# Side-chain substitutions in a minibinder against elongation factor Ts

Target, elongation factor Ts: MGTISASLVKELREKTGAGMMDCKEALTACDGDIEKAVDFLRQKGLAKAAKRSGRETSEGIVESYIHMGGKIGVMVEVNCESDFVAKTDDFKEFARNVAMQIAATNPAGIAPEDVPADLLERERQVYRAQVLEMGKPENMVDKIVDGKIKKFFKESCLIEQQYVKNPDITIGDYLNETVAKIGESIRIKRFARFALGE

Starting binder, 81 residues: SREEEFNRTFFNVLQKAVESGNFEKYYDAAKAAFFLLAEIVPDREALKRIFEAFFGEGRTVEERRRALEELRELVEEALAQ

Predicted starting complex, target first:
Amino acid sequence: MGTISASLVKELREKTGAGMMDCKEALTACDGDIEKAVDFLRQKGLAKAAKRSGRETSEGIVESYIHMGGKIGVMVEVNCESDFVAKTDDFKEFARNVAMQIAATNPAGIAPEDVPADLLERERQVYRAQVLEMGKPENMVDKIVDGKIKKFFKESCLIEQQYVKNPDITIGDYLNETVAKIGESIRIKRFARFALGE
Amino acid sequence: SREEEFNRTFFNVLQKAVESGNFEKYYDAAKAAFFLLAEIVPDREALKRIFEAFFGEGRTVEERRRALEELRELVEEALAQ
Repeated sequence: MGTISASLVKELREKTGAGMMDCKEALTACDGDIEKAVDFLRQKGLAKAAKRSGRETSEGIVESYIHMGGKIGVMVEVNCESDFVAKTDDFKEFARNVAMQIAATNPAGIAPEDVPADLLERERQVYRAQVLEMGKPENMVDKIVDGKIKKFFKESCLIEQQYVKNPDITIGDYLNETVAKIGESIRIKRFARFALGE
Repeated sequence: SREEEFNRTFFNVLQKAVESGNFEKYYDAAKAAFFLLAEIVPDREALKRIFEAFFGEGRTVEERRRALEELRELVEEALAQ
């Protein structure tokens, strides 16, 4: 049961970017449980792997958007690999359009994993209560709730949102197009949104 | 100006929603654009009527076009102040 196969080590290595020996150690310590092994590597500081498997993005800008009327304001940090790209019009335009999207849609986070766990749990409990009040069969409740959570992510996670300026694509699609055009990795790191009277 | 460019962008989103033949596809983007444009319009009752005329169920393309032009007039009037 605790045998660590080469394929399992390869899977963990691909997932985390950690060294081969570190992956073997993590899997051994976690009895072959990939999810626990990922956490083991993260706790040890050995798995900045998603970051290590991609290009480092330590440059970029902090872009701002104050909507007309002064009632909505956004700041967003967008990272890229080089200072040269950070100064290009294409990169600045991307950052500006992302700030505008945030102002328009008030996202809860950048990606599903960035949504605060307590917020997600509160939403799940609300949906579960609603589904139970509808009288749905118990074996259908989780499926219906999962569907509502997926819709919540499409509305509330920036990267999954329909891009307001070009509704045929998502913000994630726009990011990927920009990366392809610029030739560097780009990351939307964080944002703050203020609305008057919130 | 930046304000004119932003307004043009958001009006283009509303126009695309009306003319696309698939209003439901663009509903969320159109709603976001509408509310951003509406932030500067003081006549909130007119905005409620325009919102219903644009987003209400069973609206024709012609009804939505009319609502869009009413919104444009209100936004332009607000910007002229």

The binder faced the target with its first two helices. The site combined helical residues M100 and A104, strand residue I72, and loops carrying H67, M68 and the stretch from Q162 to D168. Much of this target surface was nonpolar, with charge supplied by R96, E155, K165 and D168.

All structures and effects on binding described here were computed by a prediction model, not measured in a laboratory. Each mutant was built on and compared with the incumbent, the best design up to that point.

## 1. V13→D and I40→Q

Together, V13→D in helix 1 and I40→Q in helix 2 were predicted to impair binding severely. The valine had rested against target V164 and the isoleucine against M68. The mutant could not be placed reliably on the target. Making two nonpolar contacts polar was a plausible cause, but their effects could not be separated.

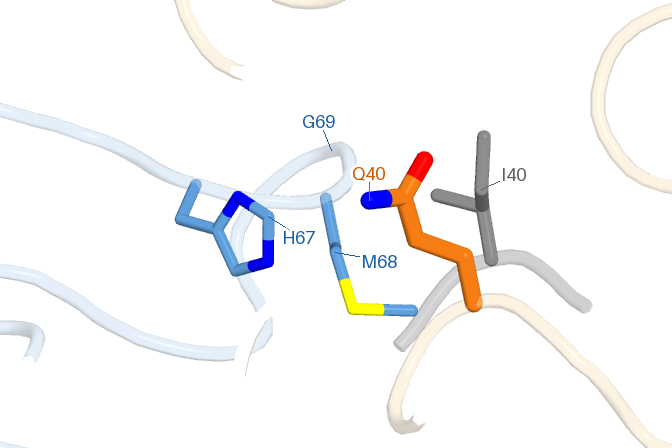
I40→Q near target H67, M68 and G69, with the old side chain in gray, the new in orange and target residues in blue. Dashes in these pictures mark polar contacts in a single prediction; a bond that most other predictions lack is treated as absent in the text.

## 2. L36→Y

The helix 2 mutant L36→Y was inferior by the score. Leucine had lain against target H67 and A104, with a backbone hydrogen bond to H67. Tyrosine kept both neighbors, reached A103 and hydrogen-bonded to Y65, but lost the backbone bond. Contacts also shifted elsewhere, suggesting that the larger ring disturbed the fit.

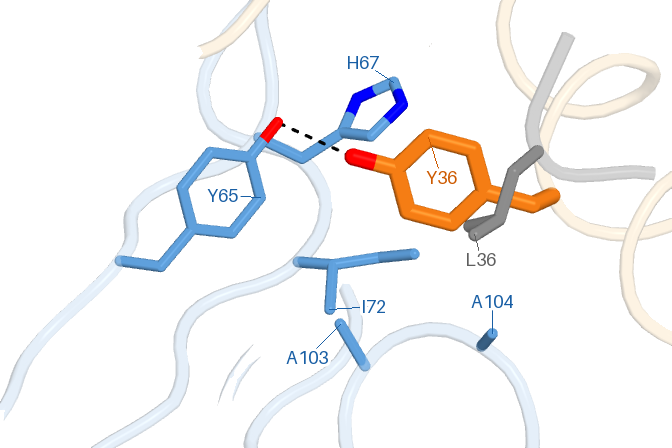
L36→Y among target Y65, H67, I72, A103 and A104.

## 3. F6→W

F6→W, in helix 1, was predicted to improve binding and gave a new incumbent. Phenylalanine had touched target Y65 and M100, whereas tryptophan here touched only Y65. Elsewhere, binder A29 gained contact with target Q162, and binder L79 with target M68, so the benefit may have been indirect.

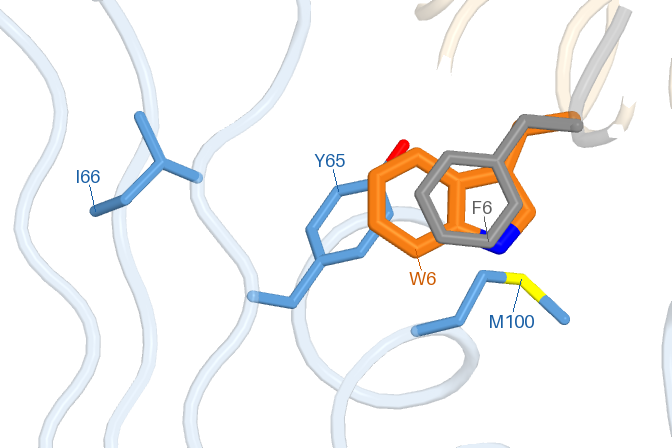
F6→W beside target Y65, I66 and M100.

## 4. R44→K

With R44→K in helix 3, the design was far superior by the score and became the incumbent. Neither positive side chain made a lasting contact with the target. Binder W6 gained packing against target R96, but the contacts did not readily explain so large an effect.

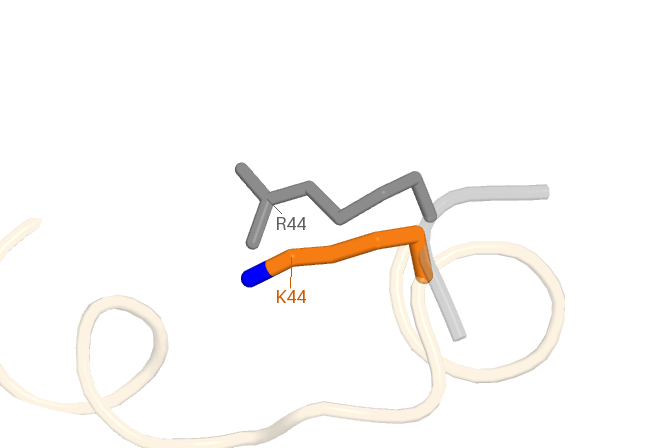
R44→K, with no target residue near enough to show.

## 5. L37→V

L37→V, in helix 2, was predicted to impair binding greatly. Leucine had only grazed target H67, and valine made no stable contact. Little changed at the interface, so the cause may have lain within the binder: valine branches at its β carbon and suits helices less well.

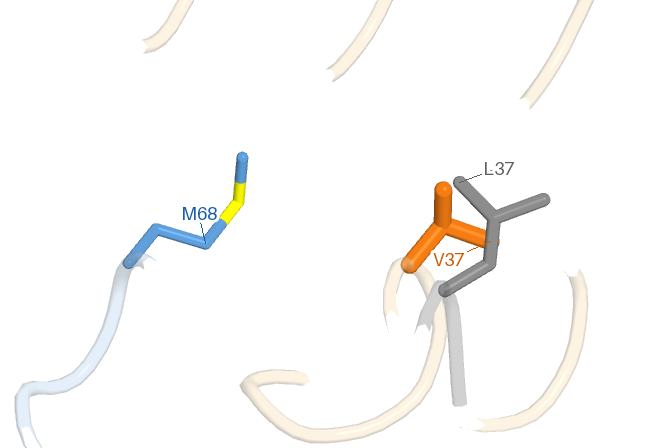
L37→V near target M68.

## 6. L37→I

At the same position, L37→I was far inferior by the score. The marginal contact with target H67 disappeared, binder W6 lost target N97, and binder F35 lost target I72. Isoleucine matches leucine in size but is β-branched like valine, so both mutants suggested that leucine's shape supported the helix or its packing.

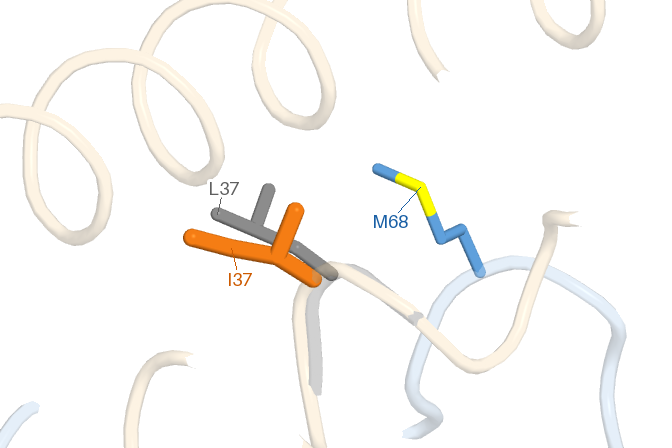
L37→I near target M68.

## 7. K25→N

The helix 2 substitution K25→N was predicted to impair binding sharply. Lysine had formed a salt bridge with target D168 and a backbone hydrogen bond with Q162. The shorter, neutral asparagine kept only the backbone bond, pointing to the charge pair as the important loss.

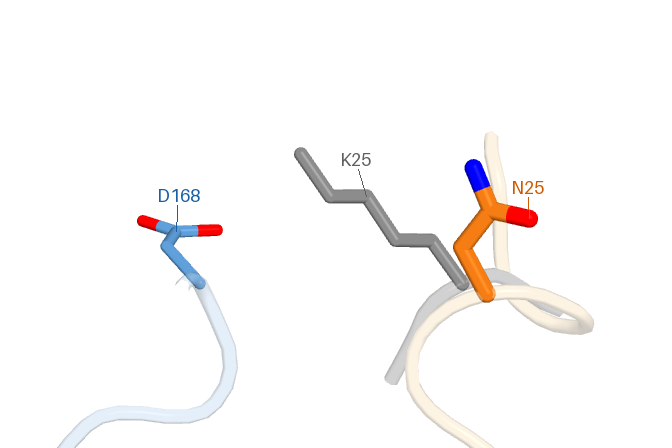
K25→N beside target D168.

## 8. F35→D

F35→D, in helix 2, left the design far inferior by the score. The incumbent's ring had covered target I72 and A104, while aspartate held no contact. Binder R2 gained a salt bridge with target E63, but binder W6 and A29 lost contacts. A small charged group seemed a poor match for this nonpolar patch.

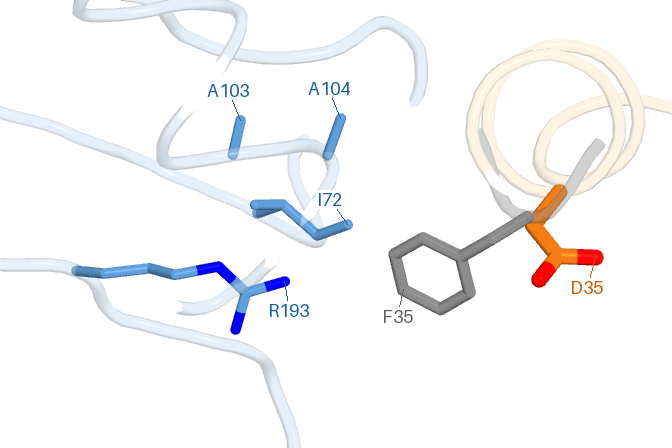
F35→D facing target I72, A103, A104 and R193.

## 9. K25→I

By the score, K25→I was far inferior to the incumbent. Like asparagine, isoleucine preserved the backbone bond to target Q162 and gave up the salt bridge to D168. That polar and nonpolar replacements fared alike strengthened the case for a positive charge here.

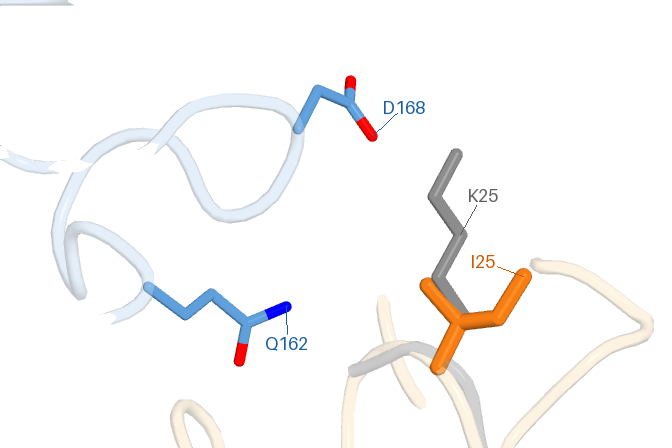
K25→I beside target Q162 and D168.

## 10. F35→V

F35→V was predicted to impair binding, though less than aspartate at this position. Valine was nonpolar, yet it too lost the contacts with target I72 and A104. The position apparently required reach as well as hydrophobicity.

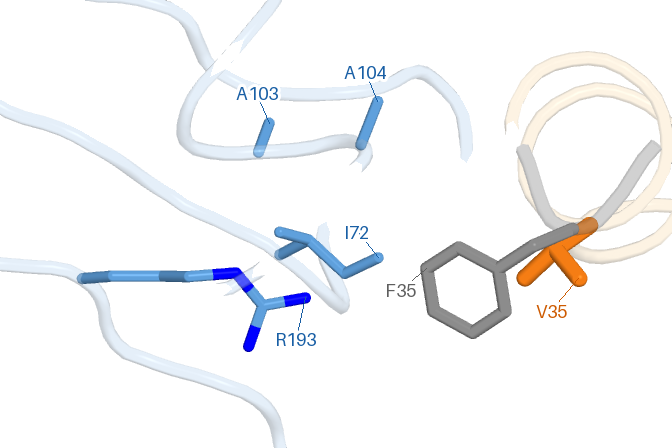
F35→V facing target I72, A103, A104 and R193.

## 11. K16→H

In helix 1, K16→H gave a mutant inferior by the score. This lysine had also paired with target D168, whereas histidine, shorter and mostly neutral, found no steady partner. Binder A29 also lost its packing against target Q162. The missing salt bridge was the likeliest explanation.

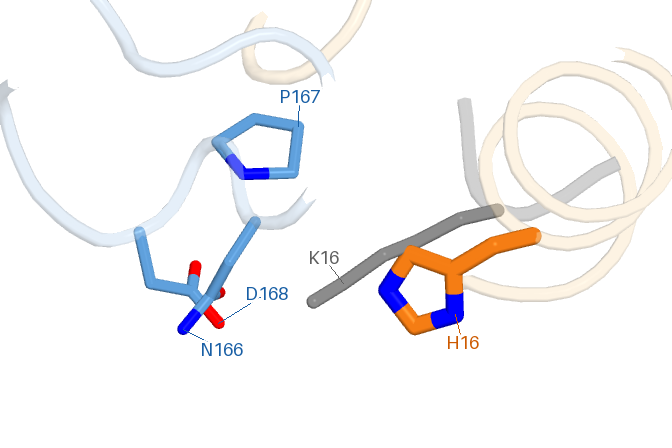
K16→H near target N166, P167 and D168.

## 12. W6→D and E39→A

Combining W6→D in helix 1 with E39→A in helix 2 was predicted to improve binding, and both were carried forward. In the incumbent, tryptophan had lain against target Y65, R96, N97 and M100. Aspartate retained M100 and formed salt bridges with R96 and K165. Binder E39 had pressed against target H67 and I72, while alanine only brushed H67, M68 and K71.

Nearby packing shifted too, with binder F10 and A32 replacing V13 against target V164. The new charge pairs offered a reasonable explanation, but neither substitution was tested alone.

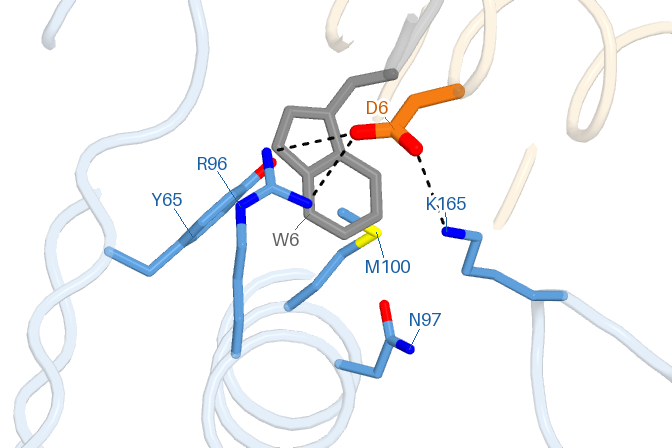
W6→D among target Y65, R96, N97, M100 and K165.

## 13. R2→E and A53→E

R2→E in helix 1 and A53→E in helix 3 left predicted binding essentially unchanged, and the incumbent stayed. Glutamate at position 2 turned a like-charge encounter with target R96 into a salt bridge, while position 53 had no lasting target contact in either form. The bridge may have been worth little so near the chain's end, or been offset by the other substitution.

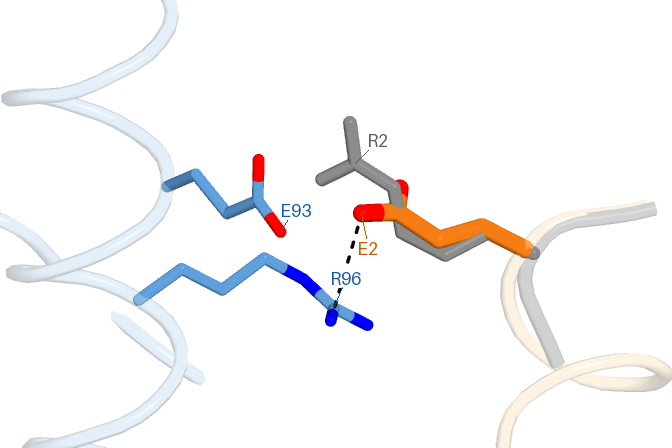
R2→E near target E93 and R96.

## 14. D6→E and D28→N

The pair D6→E and D28→N scored about level with the incumbent and was not retained. Glutamate preserved the salt bridges to target R96 and K165. In helix 2, asparagine removed a negative charge close to target E155 and only skimmed E155 and Q162. Relieving that apparent repulsion brought no net benefit in this combination.

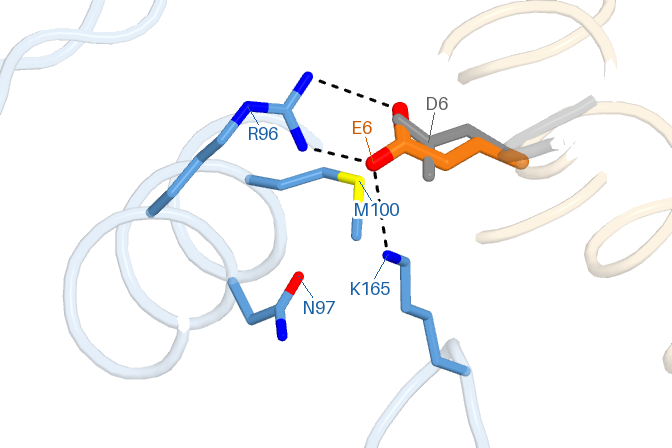
D6→E among target R96, N97, M100 and K165.

## 15. D6→E and T9→F

D6→E with T9→F, both in helix 1, was predicted to impair binding severely. Phenylalanine lay against target K165, as threonine had. Glutamate bridged to target R96 and touched Y65 and M100, but the bridge to K165 was gone. Since glutamate had kept that bridge in the previous mutant, the bulky ring may have displaced it, although T9→F was never tested alone.

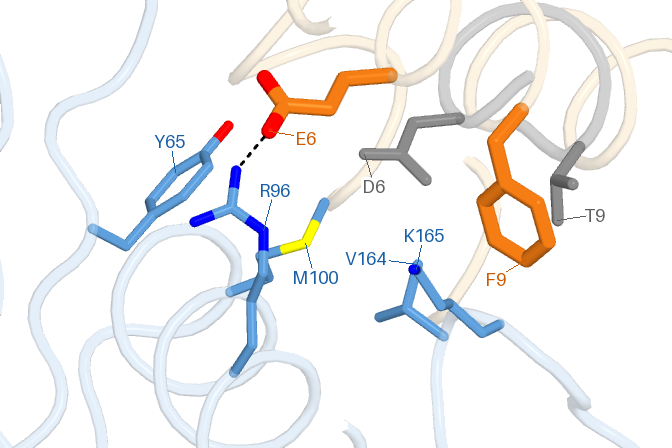
D6→E and T9→F near target Y65, R96, M100, V164 and K165.

## 16. Y26→H

Y26→H, in helix 2, proved inferior by the score. Tyrosine had rested on target P167 and hydrogen-bonded to D168. Histidine made only glancing contact with Q162 and P167, and was probably too short to fill both roles.

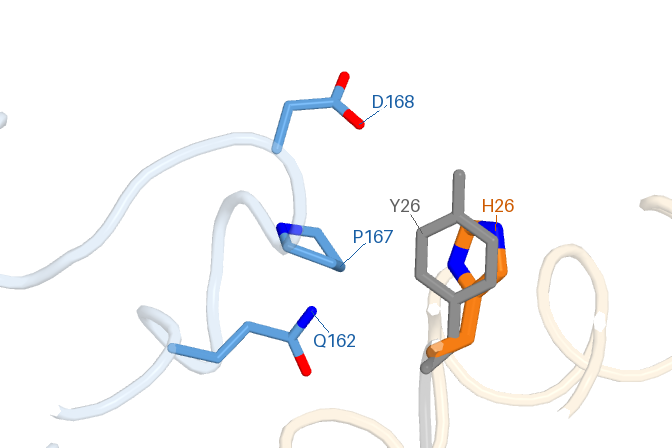
Y26→H beside target Q162, P167 and D168.

## The final design and what the target favored

The best design was mutant 12: SREEEDNRTFFNVLQKAVESGNFEKYYDAAKAAFFLLAAIVPDKEALKRIFEAFFGEGRTVEERRRALEELRELVEEALAQ

It differed from the start by F6→D (by way of tryptophan), E39→A and R44→K. It was far superior to the start by the score, and its interface was predicted with confidence.

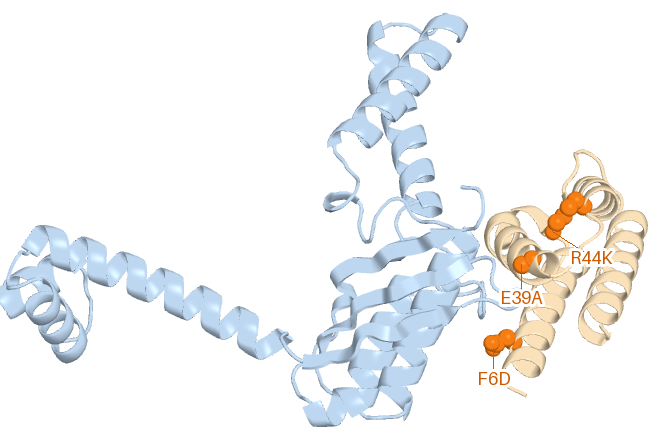
The final complex, with the target in pale blue, the binder in pale orange and side chains that differ from the start as orange spheres.

The predictions favored a nonpolar center. Binder F35 supplied a large ring for target I72 and A104, and binder L36 fitted against target H67, M100 and A104. Binder F10, V13, A29 and A32 covered target M100, V164 and P167, and binder I40 met target M68, though none of these five was tested alone.

Around that center, they favored complementary polar groups. Target D168 was best served by lysines at binder positions 16 and 25 and tyrosine at 26, although the K25 salt bridge was absent from the final model. An acidic residue at binder position 6, tested only with alanine at 39, suited target R96 and K165. Away from the main contacts, the binder did best with leucine at 37 and lysine at 44.

The predictions argued against shrinking binder F35 or Y26, neutralizing K16 or K25, placing tyrosine at 36 or β-branching at 37, making positions 13 and 40 polar together, and pairing glutamate at 6 with phenylalanine at 9.